# Side-chain substitutions in a minibinder against a phage XkdN-like protein

The starting design was a helical minibinder of 79 residues, modelled against a phage XkdN-like protein from Lactobacillaceae. All structures and binding outcomes described here were computed, and none came from experiment.

Target: MAQVNISDFLAQNVSNEPVTEEVRFKRFKSPFIIKEITNDESDQLTKQATVRHIDKRTRQVVEQTDATKYAELLVVASVVQPNLNSAELQKSYGTMGKPVETLKKMLKFSELNELTQRVTDLVGVNNNLDEDVDTVKK

Starting design: SKLEERIEELKRIEEEFDEEDEEILSELREVIDEAEEFAEESEDEDSEETQFFINILSLVAFYFAKELRKRKRKRKKNN

Predicted structure:
Amino acid sequence: MAQVNISDFLAQNVSNEPVTEEVRFKRFKSPFIIKEITNDESDQLTKQATVRHIDKRTRQVVEQTDATKYAELLVVASVVQPNLNSAELQKSYGTMGKPVETLKKMLKFSELNELTQRVTDLVGVNNNLDEDVDTVKK
Amino acid sequence: SKLEERIEELKRIEEEFDEEDEEILSELREVIDEAEEFAEESEDEDSEETQFFINILSLVAFYFAKELRKRKRKRKKNN
């Protein structure tokens, strides 16, 4: 049995580099590259998906978050390559200032589905690391 | 079906939110209602449209689960 050194698990000895994956589609000469999302990035995406307004009844600022938009923003934020915030790229698809719409116009539905699946799997792996509940479920 | 499993997961998350979380509960209920409507209209579970919808619901469930944990943590600190 190989000897396990506890120092291998100390916070200062553990890599913080995000996990990345290549996703290759035949129509593109270069692969897409996706990465996992940090908690800070997730919080920023929540803000982007949130609409703020003043509730006339309570006169307080009310925040409403669109969970579907959050999911779309998460997929876009995972894409490291190509740079979906590139003005050149966005202009070529007629979607200036709209990285989500740019991605949707770039990809055929089957490609968007594959990319979204790969992002979902990458995010799901991180969640499972916190949950070692003996859940022999399917 | 995977779609039904995702819908049931969202319903379990809904049950765990505090009634005071009215705005997020309203968002979650809207998602559940849309998913149930899609399930009623969908005839082909293997279609690309259905698979894409399931993938989006998975990310949505991840979001709501994360929000649930945050709110539970804050309430324990305040109590």
């Amino acid at each position: 049995m190989a000897q396990v050194n506890i120092s291998d698990f100390l916070a200062q000895n553990v890599s913080n580099e995000p996990v990345t994956e290549e996703v290759r589609f035949k129509r593109f000469k270069s692969p897409f590259i996706i990465k996992e999302i940090t908690n800070d990035e997730s919080d920023q995406l929540t803000k982007q998906a949130t609409v703020r307004h003043i509730d006339k009844r309570t006169r307080q600022v009310v925040e409403q978050t669109d969970a579907t938009k959050y999911a779309e923003l998460l997929v876009v934020a995972s894409v490291v390559q190509p740079n979906l915030n590139s003005a050149e790229l966005q202009k070529s698809y007629g979607t200036m200032g709209k990285p989500v719409e740019t991605l949707k116009k770039m990809l055929k539905f089957s490609e968007l589905n594959e990319l979204t699946q790969r992002v979902t799997d990458l995010v799901g792996v991180n969640n499972n690391l916190d949950e070692d509940v003996d859940t022999v479920k399917k | 079906s995977k779609l039904e499993e995702r819908i049931e997961e969202l319903k379990r998350i809904e049950e765990e939110f505090d009634e005071e979380d009215e705005e997020i509960l309203s968002e979650l209920r809207e998602v559940i209602d849309e998913a149930e409507e899609f399930a009623e209209e969908s005839e082909d579970e293997d279609s690309e449209e259905t698979q894409f919808f399931i993938n989006i619901l998975s990310l949505v469930a991840f979001y709501f689960a994360k929000e649930l944990r945050k709110r539970k943590r804050k309430r324990k600190k305040n109590n």

The binder lay mainly along its third helix. Its Phe52 rested near target Phe109 and Leu112, its Leu59 against target Ala71, Leu74 and Thr120, and its Tyr63 against target Thr65, Ala67 and Tyr70. Further along, binder Lys66 and Lys70 formed salt bridges with target Asp43. Each trial altered the best design so far, called the reference, and was compared with it.

## Trial 1: K66R

Binder Lys66, the salt-bridge partner of target Asp43, became arginine. Computed binding went up, and the variant became the reference. Arg66 kept the bridge and added hydrogen bonds to target Ser42 and the Asn39 backbone, probably because its broad guanidinium group can serve several acceptors at once.

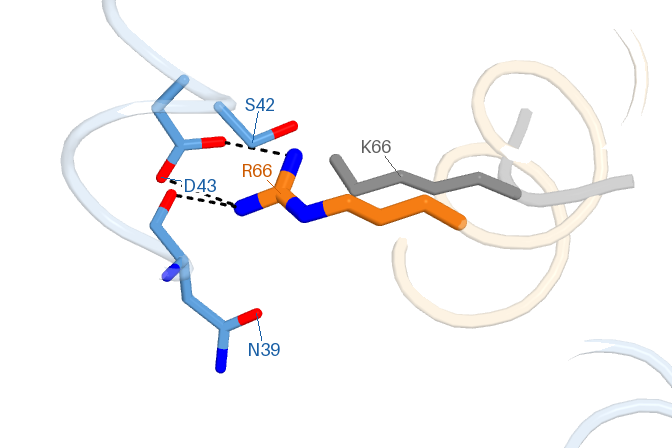
K66R beside target Asn39, Ser42 and Asp43, with the old side chain in gray, the new one in orange and target residues in blue. In every panel, a dashed line is a polar contact in that particular model; the description keeps to bonds found in a majority of the models.

## Trial 2: R66E

This substitution reversed the charge of the residue engaging target Asn39, Ser42 and Asp43. The predicted effect was negative, and Arg66 was retained. Glu66 lost those interactions and lay near target Asp130, suggesting that repulsion had replaced attraction.

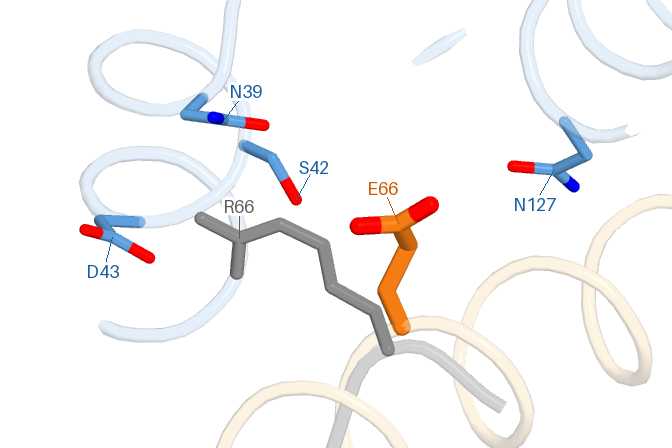
R66E with target Asn39, Ser42, Asp43 and Asn127.

## Trial 3: E9Q, L59R, A65N

Binder Leu59 packed against target Ala71 and Thr120, whereas Ala65 only grazed target Leu129 and Glu9 had no stable contact. The combination was computed to be strongly unfavorable and was discarded. No reliable binding arrangement emerged. Burying a charge in the largely nonpolar site of Leu59 is a plausible cause, although it was not tested alone.

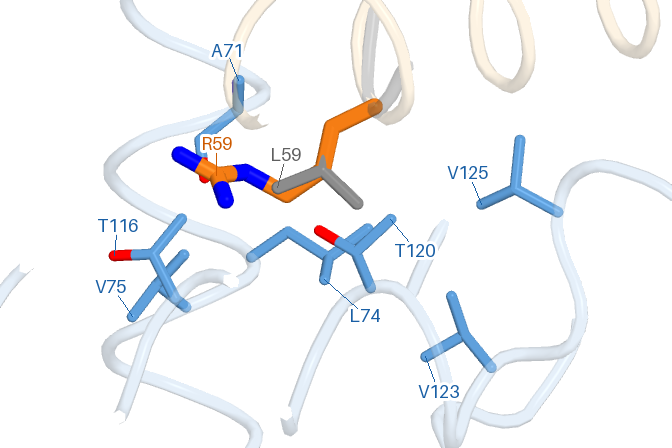
L59R, with the variant superimposed on the earlier pose, near target Ala71, Leu74 and Thr120.

## Trial 4: V60L, Y63K, R66T

Binder Val60 touched target Ala67, Tyr63 lay against target Thr46, Thr65, Ala67 and Tyr70, and Arg66 held its polar network. Computed binding went down, so the reference stood. Leu60 still touched target Ala67, but Lys63 did not, and Thr66 merely rested against target Asn39. Losing the aromatic ring, the salt bridge or both could explain the decline.

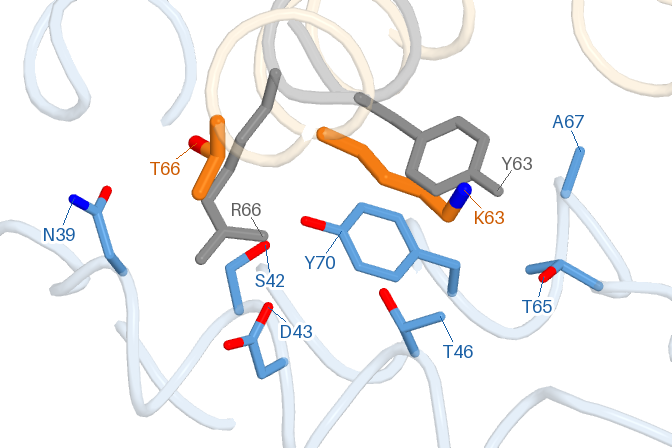
Y63K and R66T among target Asn39, Asp43, Ala67 and Tyr70.

## Trial 5: E23D, E48Q, F52D

Binder Glu23 brushed target Gln64, Glu48 lay on target Phe109 and Ser110, and Phe52 covered target Phe109, Leu112, Asn113 and Thr116. The predicted effect was strongly negative, and the set was dropped. The binder could not be placed with confidence. Exchanging a large ring for a short carboxylate on a hydrophobic patch is the likeliest cause, though the other substitutions may have contributed.

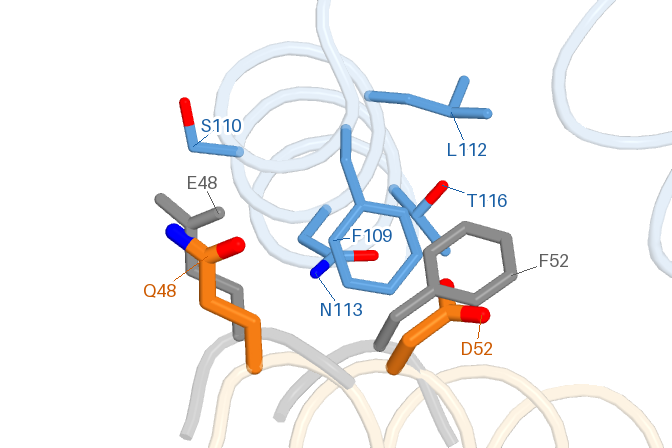
F52D and E48Q near target Phe109, Ser110, Leu112 and Asn113.

## Trial 6: F52Y

A hydroxyl was added to the binder ring that lay on target Phe109 and Leu112. This was computed to be favorable and was carried forward. Tyr52 kept that packing and hydrogen-bonded to target Glu72, while its contact with target Thr116 lapsed. The site appeared to suit an aromatic ring with a polar tip, though that bond need not have been the whole reason.

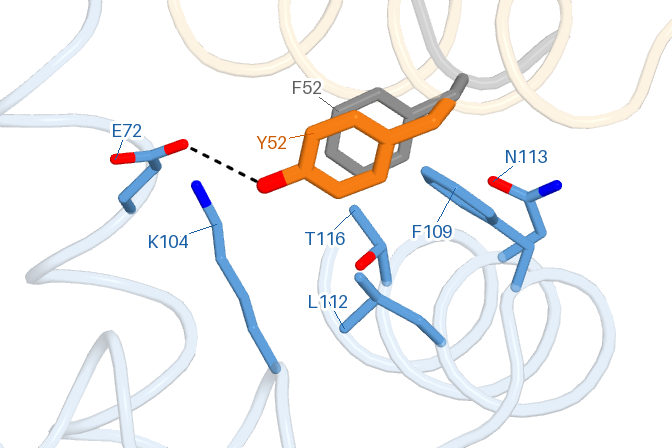
F52Y with target Glu72, Phe109, Leu112 and Asn113.

## Trial 7: F62Y, Y63L, R66F

Binder Phe62 touched target Leu74, Tyr63 touched target Thr65, Ala67 and Tyr70, and Arg66 paired with target Asp43. Computed binding went down sharply, and the variant was set aside. The binder shifted, bringing Tyr62 to target Val123 and Gly124 and Phe66 to target Asn127, while Leu63 kept only target Tyr70. Neither Phe66 nor binder Lys70 bridged to target Asp43, suggesting that an anchor had been released.

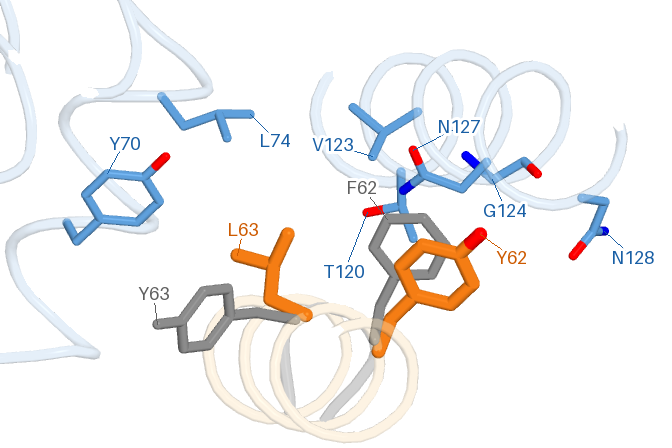
F62Y and Y63L near target Tyr70, Leu74, Val123 and Gly124, with the old binder superimposed on the new pose.

## Trial 8: R12H, V60N, R66M

Binder Arg12 had no lasting contact, Val60 touched target Ala67, and Arg66 bonded to target Asn39, Ser42 and Asp43. The set was computed to be highly unfavorable and was not kept. Asn60 stayed against target Ala67, but neither His12 nor Met66 engaged the target, and binder Tyr52 lost its bond to target Glu72. Methionine lacks arginine's charge and donors, and asparagine suits a nonpolar contact poorly, so either may have been costly.

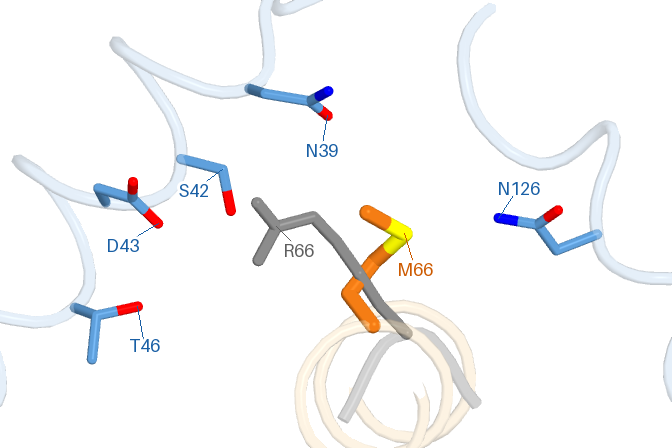
R66M beside target Asn39, Ser42 and Asp43.

## Trial 9: E19P, F62R, Y63F

Binder Glu19 sat in a loop without target contacts, Phe62 touched target Leu74, and Tyr63 lay on target Thr65, Ala67 and Tyr70. Computed binding was essentially unchanged, and the reference stayed. Phe63 preserved the tyrosine's packing, Pro19 remained free, and Arg62 only skimmed target Gly124. The ring at position 62 seemed dispensable in this combination.

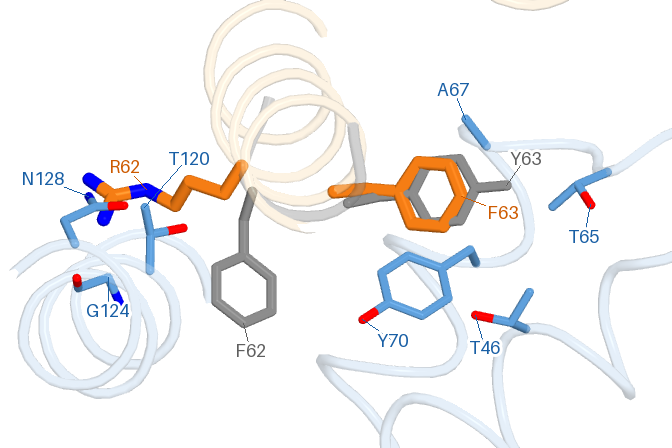
F62R and Y63F with target Thr65, Ala67, Tyr70 and Gly124.

## Trial 10: K72R

Binder Lys72, which had no persistent target contact, became arginine. The predicted effect was neutral, and the substitution was not adopted. Arg72 found no steady partner either, consistent with a conservative exchange outside the core interface.

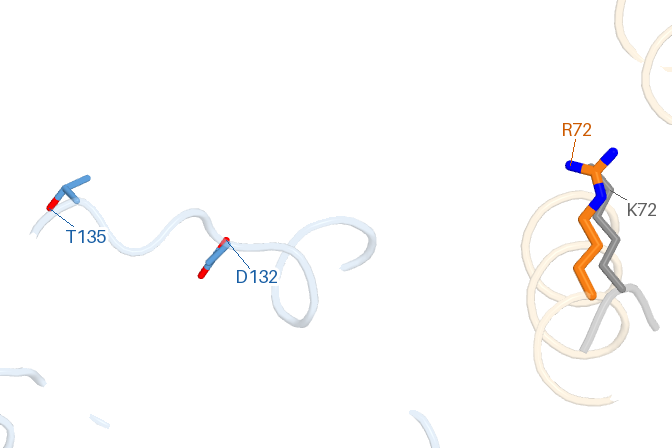
K72R near target Asp132 and Thr135.

## Trial 11: Y63F

The hydroxyl was removed from the binder ring lying on target Thr65, Ala67 and Tyr70. Computed binding held about level, leaving the reference as it was. Phe63 touched the same residues, implying that the hydroxyl contributed little.

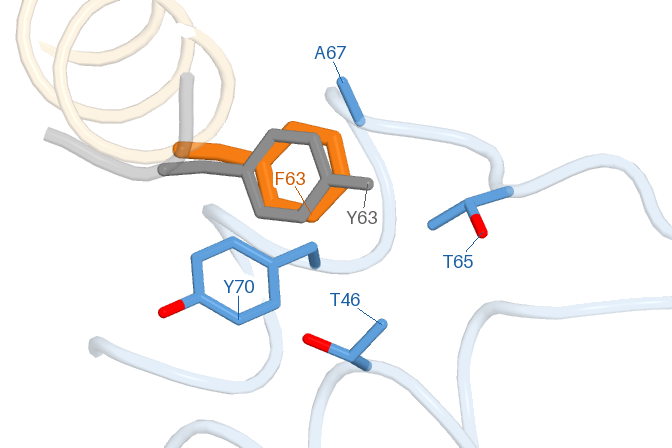
Y63F against target Thr46, Thr65, Ala67 and Tyr70.

## Trial 12: E16G

Binder Glu16, a loop residue with no stable target contact, became glycine. This was computed to be neutral and was not retained. Gly16 also made no contact, and the loop apparently tolerated the added flexibility.

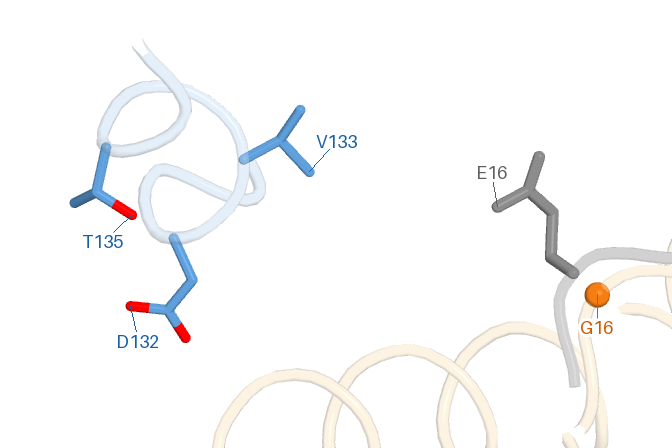
E16G near target Asp132, Val133 and Thr135.

## Trial 13: L59I

Binder Leu59, seated against target Ala71, Leu74 and Thr120, was exchanged for its isomer. The predicted effect was negligible, so leucine stayed. Ile59 packed against target Tyr70 and Ala71, and binder Arg69 gained a salt bridge to target Glu131. The site seemed to accept either aliphatic shape.

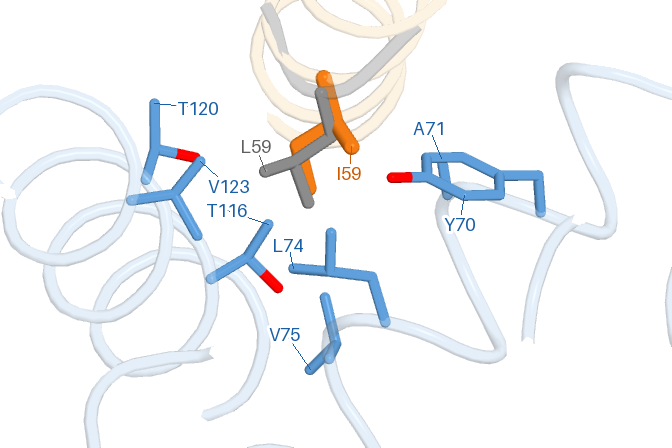
L59I among target Tyr70, Ala71, Leu74 and Thr120.

## Trial 14: E9L, S26L, E48L

Binder Glu9 and Ser26 had no steady contacts, while Glu48 lay on target Phe109 and Ser110. With leucine at all three positions, computed binding went up, giving a new reference.

Leu9 reached target Leu129, Leu48 kept the packing on target Phe109 and Ser110, and Leu26 stayed off the target. Binder Arg12 gained a salt bridge to target Asp134, though it also approached the like-charged target Lys137. Binder Tyr52 regained target Thr116 but lost its bond to target Glu72. Better coverage of hydrophobic surface may explain the gain, which cannot be assigned to any one substitution.

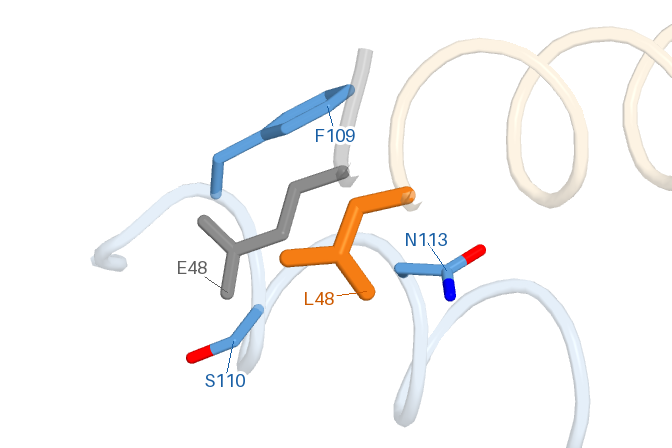
E48L with target Phe109, Ser110 and Asn113.

## Trial 15: E30Q, S58E, R66K

Binder Glu30 grazed target Gln64, Ser58 lightly touched target Thr120 and its surroundings, and Arg66 bonded to target Ser42 and Asp43. The predicted effect was markedly negative, and all three were discarded. Gln30 hydrogen-bonded to target Gln64 and Glu58 packed against target Thr120, while Lys66 bonded only to target Asn39. The decline agreed with the preference for arginine in trial 1, although a new charge beside nonpolar surface may have added to it.

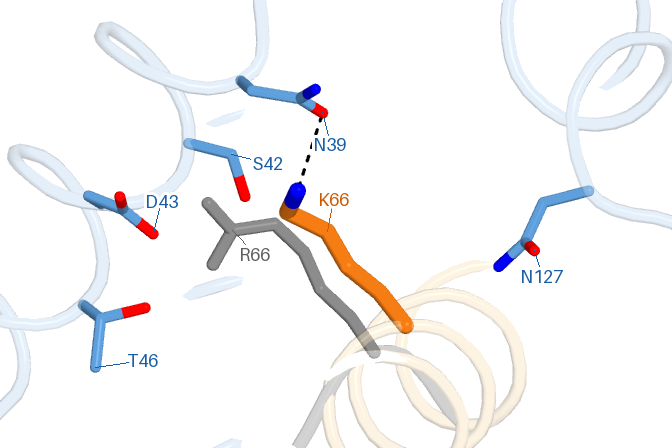
R66K near target Asn39, Ser42 and Asp43.

## Trial 16: N55Q

Binder Asn55, which hydrogen-bonded to target Asn113 and packed against target Thr116 and Gln117, was lengthened by a methylene. This was computed to be unfavorable, and asparagine was kept. Gln55 preserved the packing but bonded to target Gln117 instead, suggesting that the shorter amide was better placed for target Asn113.

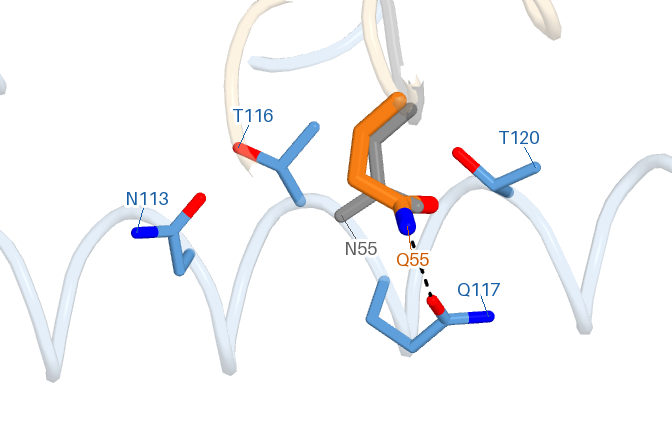
N55Q with target Asn113, Thr116, Gln117 and Thr120.

## Trial 17: R6K, S58F, K76D

Binder Arg6 hydrogen-bonded to target Asn126, while Ser58 and Lys76 had only glancing contacts, near target Thr120 and Lys138 respectively. Computed binding scarcely moved, and the reference was retained. Phe58 packed against target Thr120, Gly124 and Leu129, but Lys6 and Asp76 touched nothing steadily. Gains and losses may have cancelled.

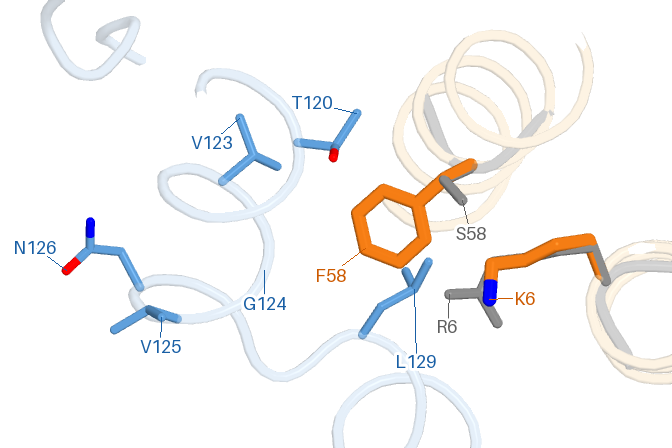
S58F and R6K near target Thr120, Gly124, Asn126 and Leu129.

## Trial 18: Y52F

Binder Tyr52, now lying on target Phe109, Leu112, Asn113 and Thr116, reverted to phenylalanine. Computed binding went down, so tyrosine remained. Phe52 lost the contact with target Thr116. The preference matched trial 6, yet this reference already lacked the bond to target Glu72, so no single contact explained both results.

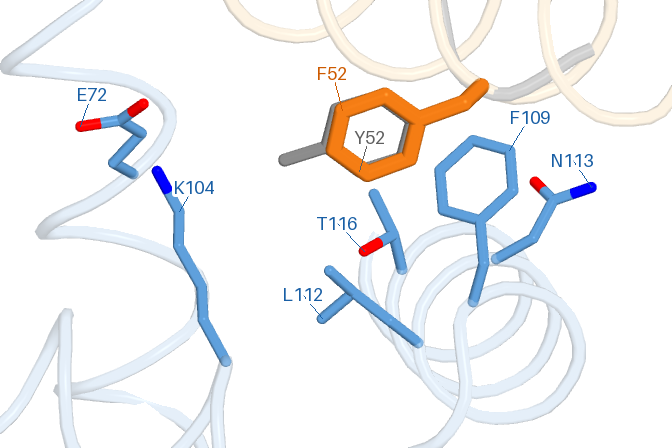
Y52F with target Glu72, Phe109, Leu112 and Thr116.

## Trial 19: V60I, F62Y, Y63F

Binder Val60 touched target Ala67, Phe62 touched target Leu74 and Val125, and Tyr63 lay on target Thr65, Ala67 and Tyr70. The predicted effect was positive, and the variant became the reference. Ile60 extended to target Thr68, Tyr62 packed against target Leu74, Val123 and Asn127, and Phe63 added target Thr46. Fuller packing probably helped. Y63F alone had been neutral earlier, which hints at the other substitutions or their combination without isolating either.

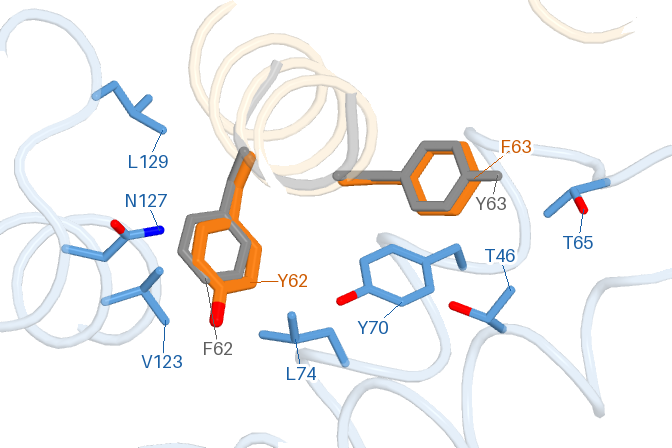
F62Y and Y63F among target Thr46, Tyr70, Leu74, Val123 and Asn127.

## The final design

The best design overall came from trial 19 and carried E9L, S26L, E48L, F52Y, V60I, F62Y, Y63F and K66R. Its computed binding was far above that of the start, and its interface was predicted with confidence.

Final design: SKLEERIELLKRIEEEFDEEDEEILLELREVIDEAEEFAEESEDEDSLETQYFINILSLIAYFFARELRKRKRKRKKNN

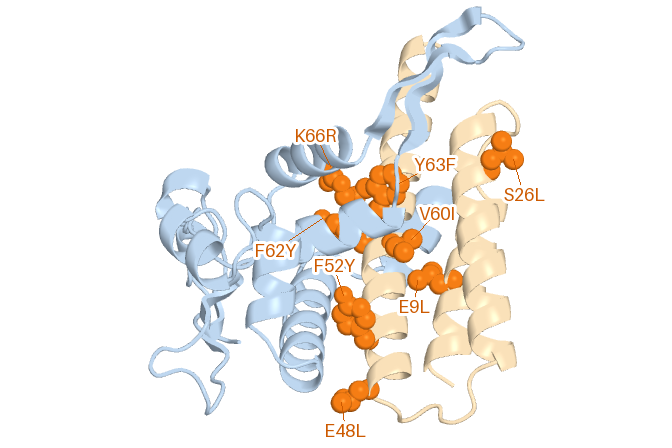
The final complex, with the target in pale blue, the binder in pale orange and side chains that differ from the start as orange spheres.

## What the target wants from a binder

The predictions favor a helix with a largely hydrophobic face and precisely placed polar groups. Single substitutions gave the clearest evidence: tyrosine at binder position 52 over target Phe109 and Leu112, asparagine at 55 for target Asn113, and arginine at 66 for target Asn39, Ser42 and Asp43. Position 59 accepted leucine or isoleucine near target Ala71, and position 63 accepted either phenylalanine or tyrosine against target Tyr70.

Leucines at binder positions 9 and 48, isoleucine at 60 and tyrosine at 62 covered further target surface, but were favored only within groups of substitutions.

The predictions argue against replacing binder Arg66, lengthening Asn55 or removing the hydroxyl of Tyr52. With less certainty, since other substitutions accompanied them, they also disfavor charges at binder positions 52 and 59, a polar residue at 60 and loss of the aromatic ring at 63.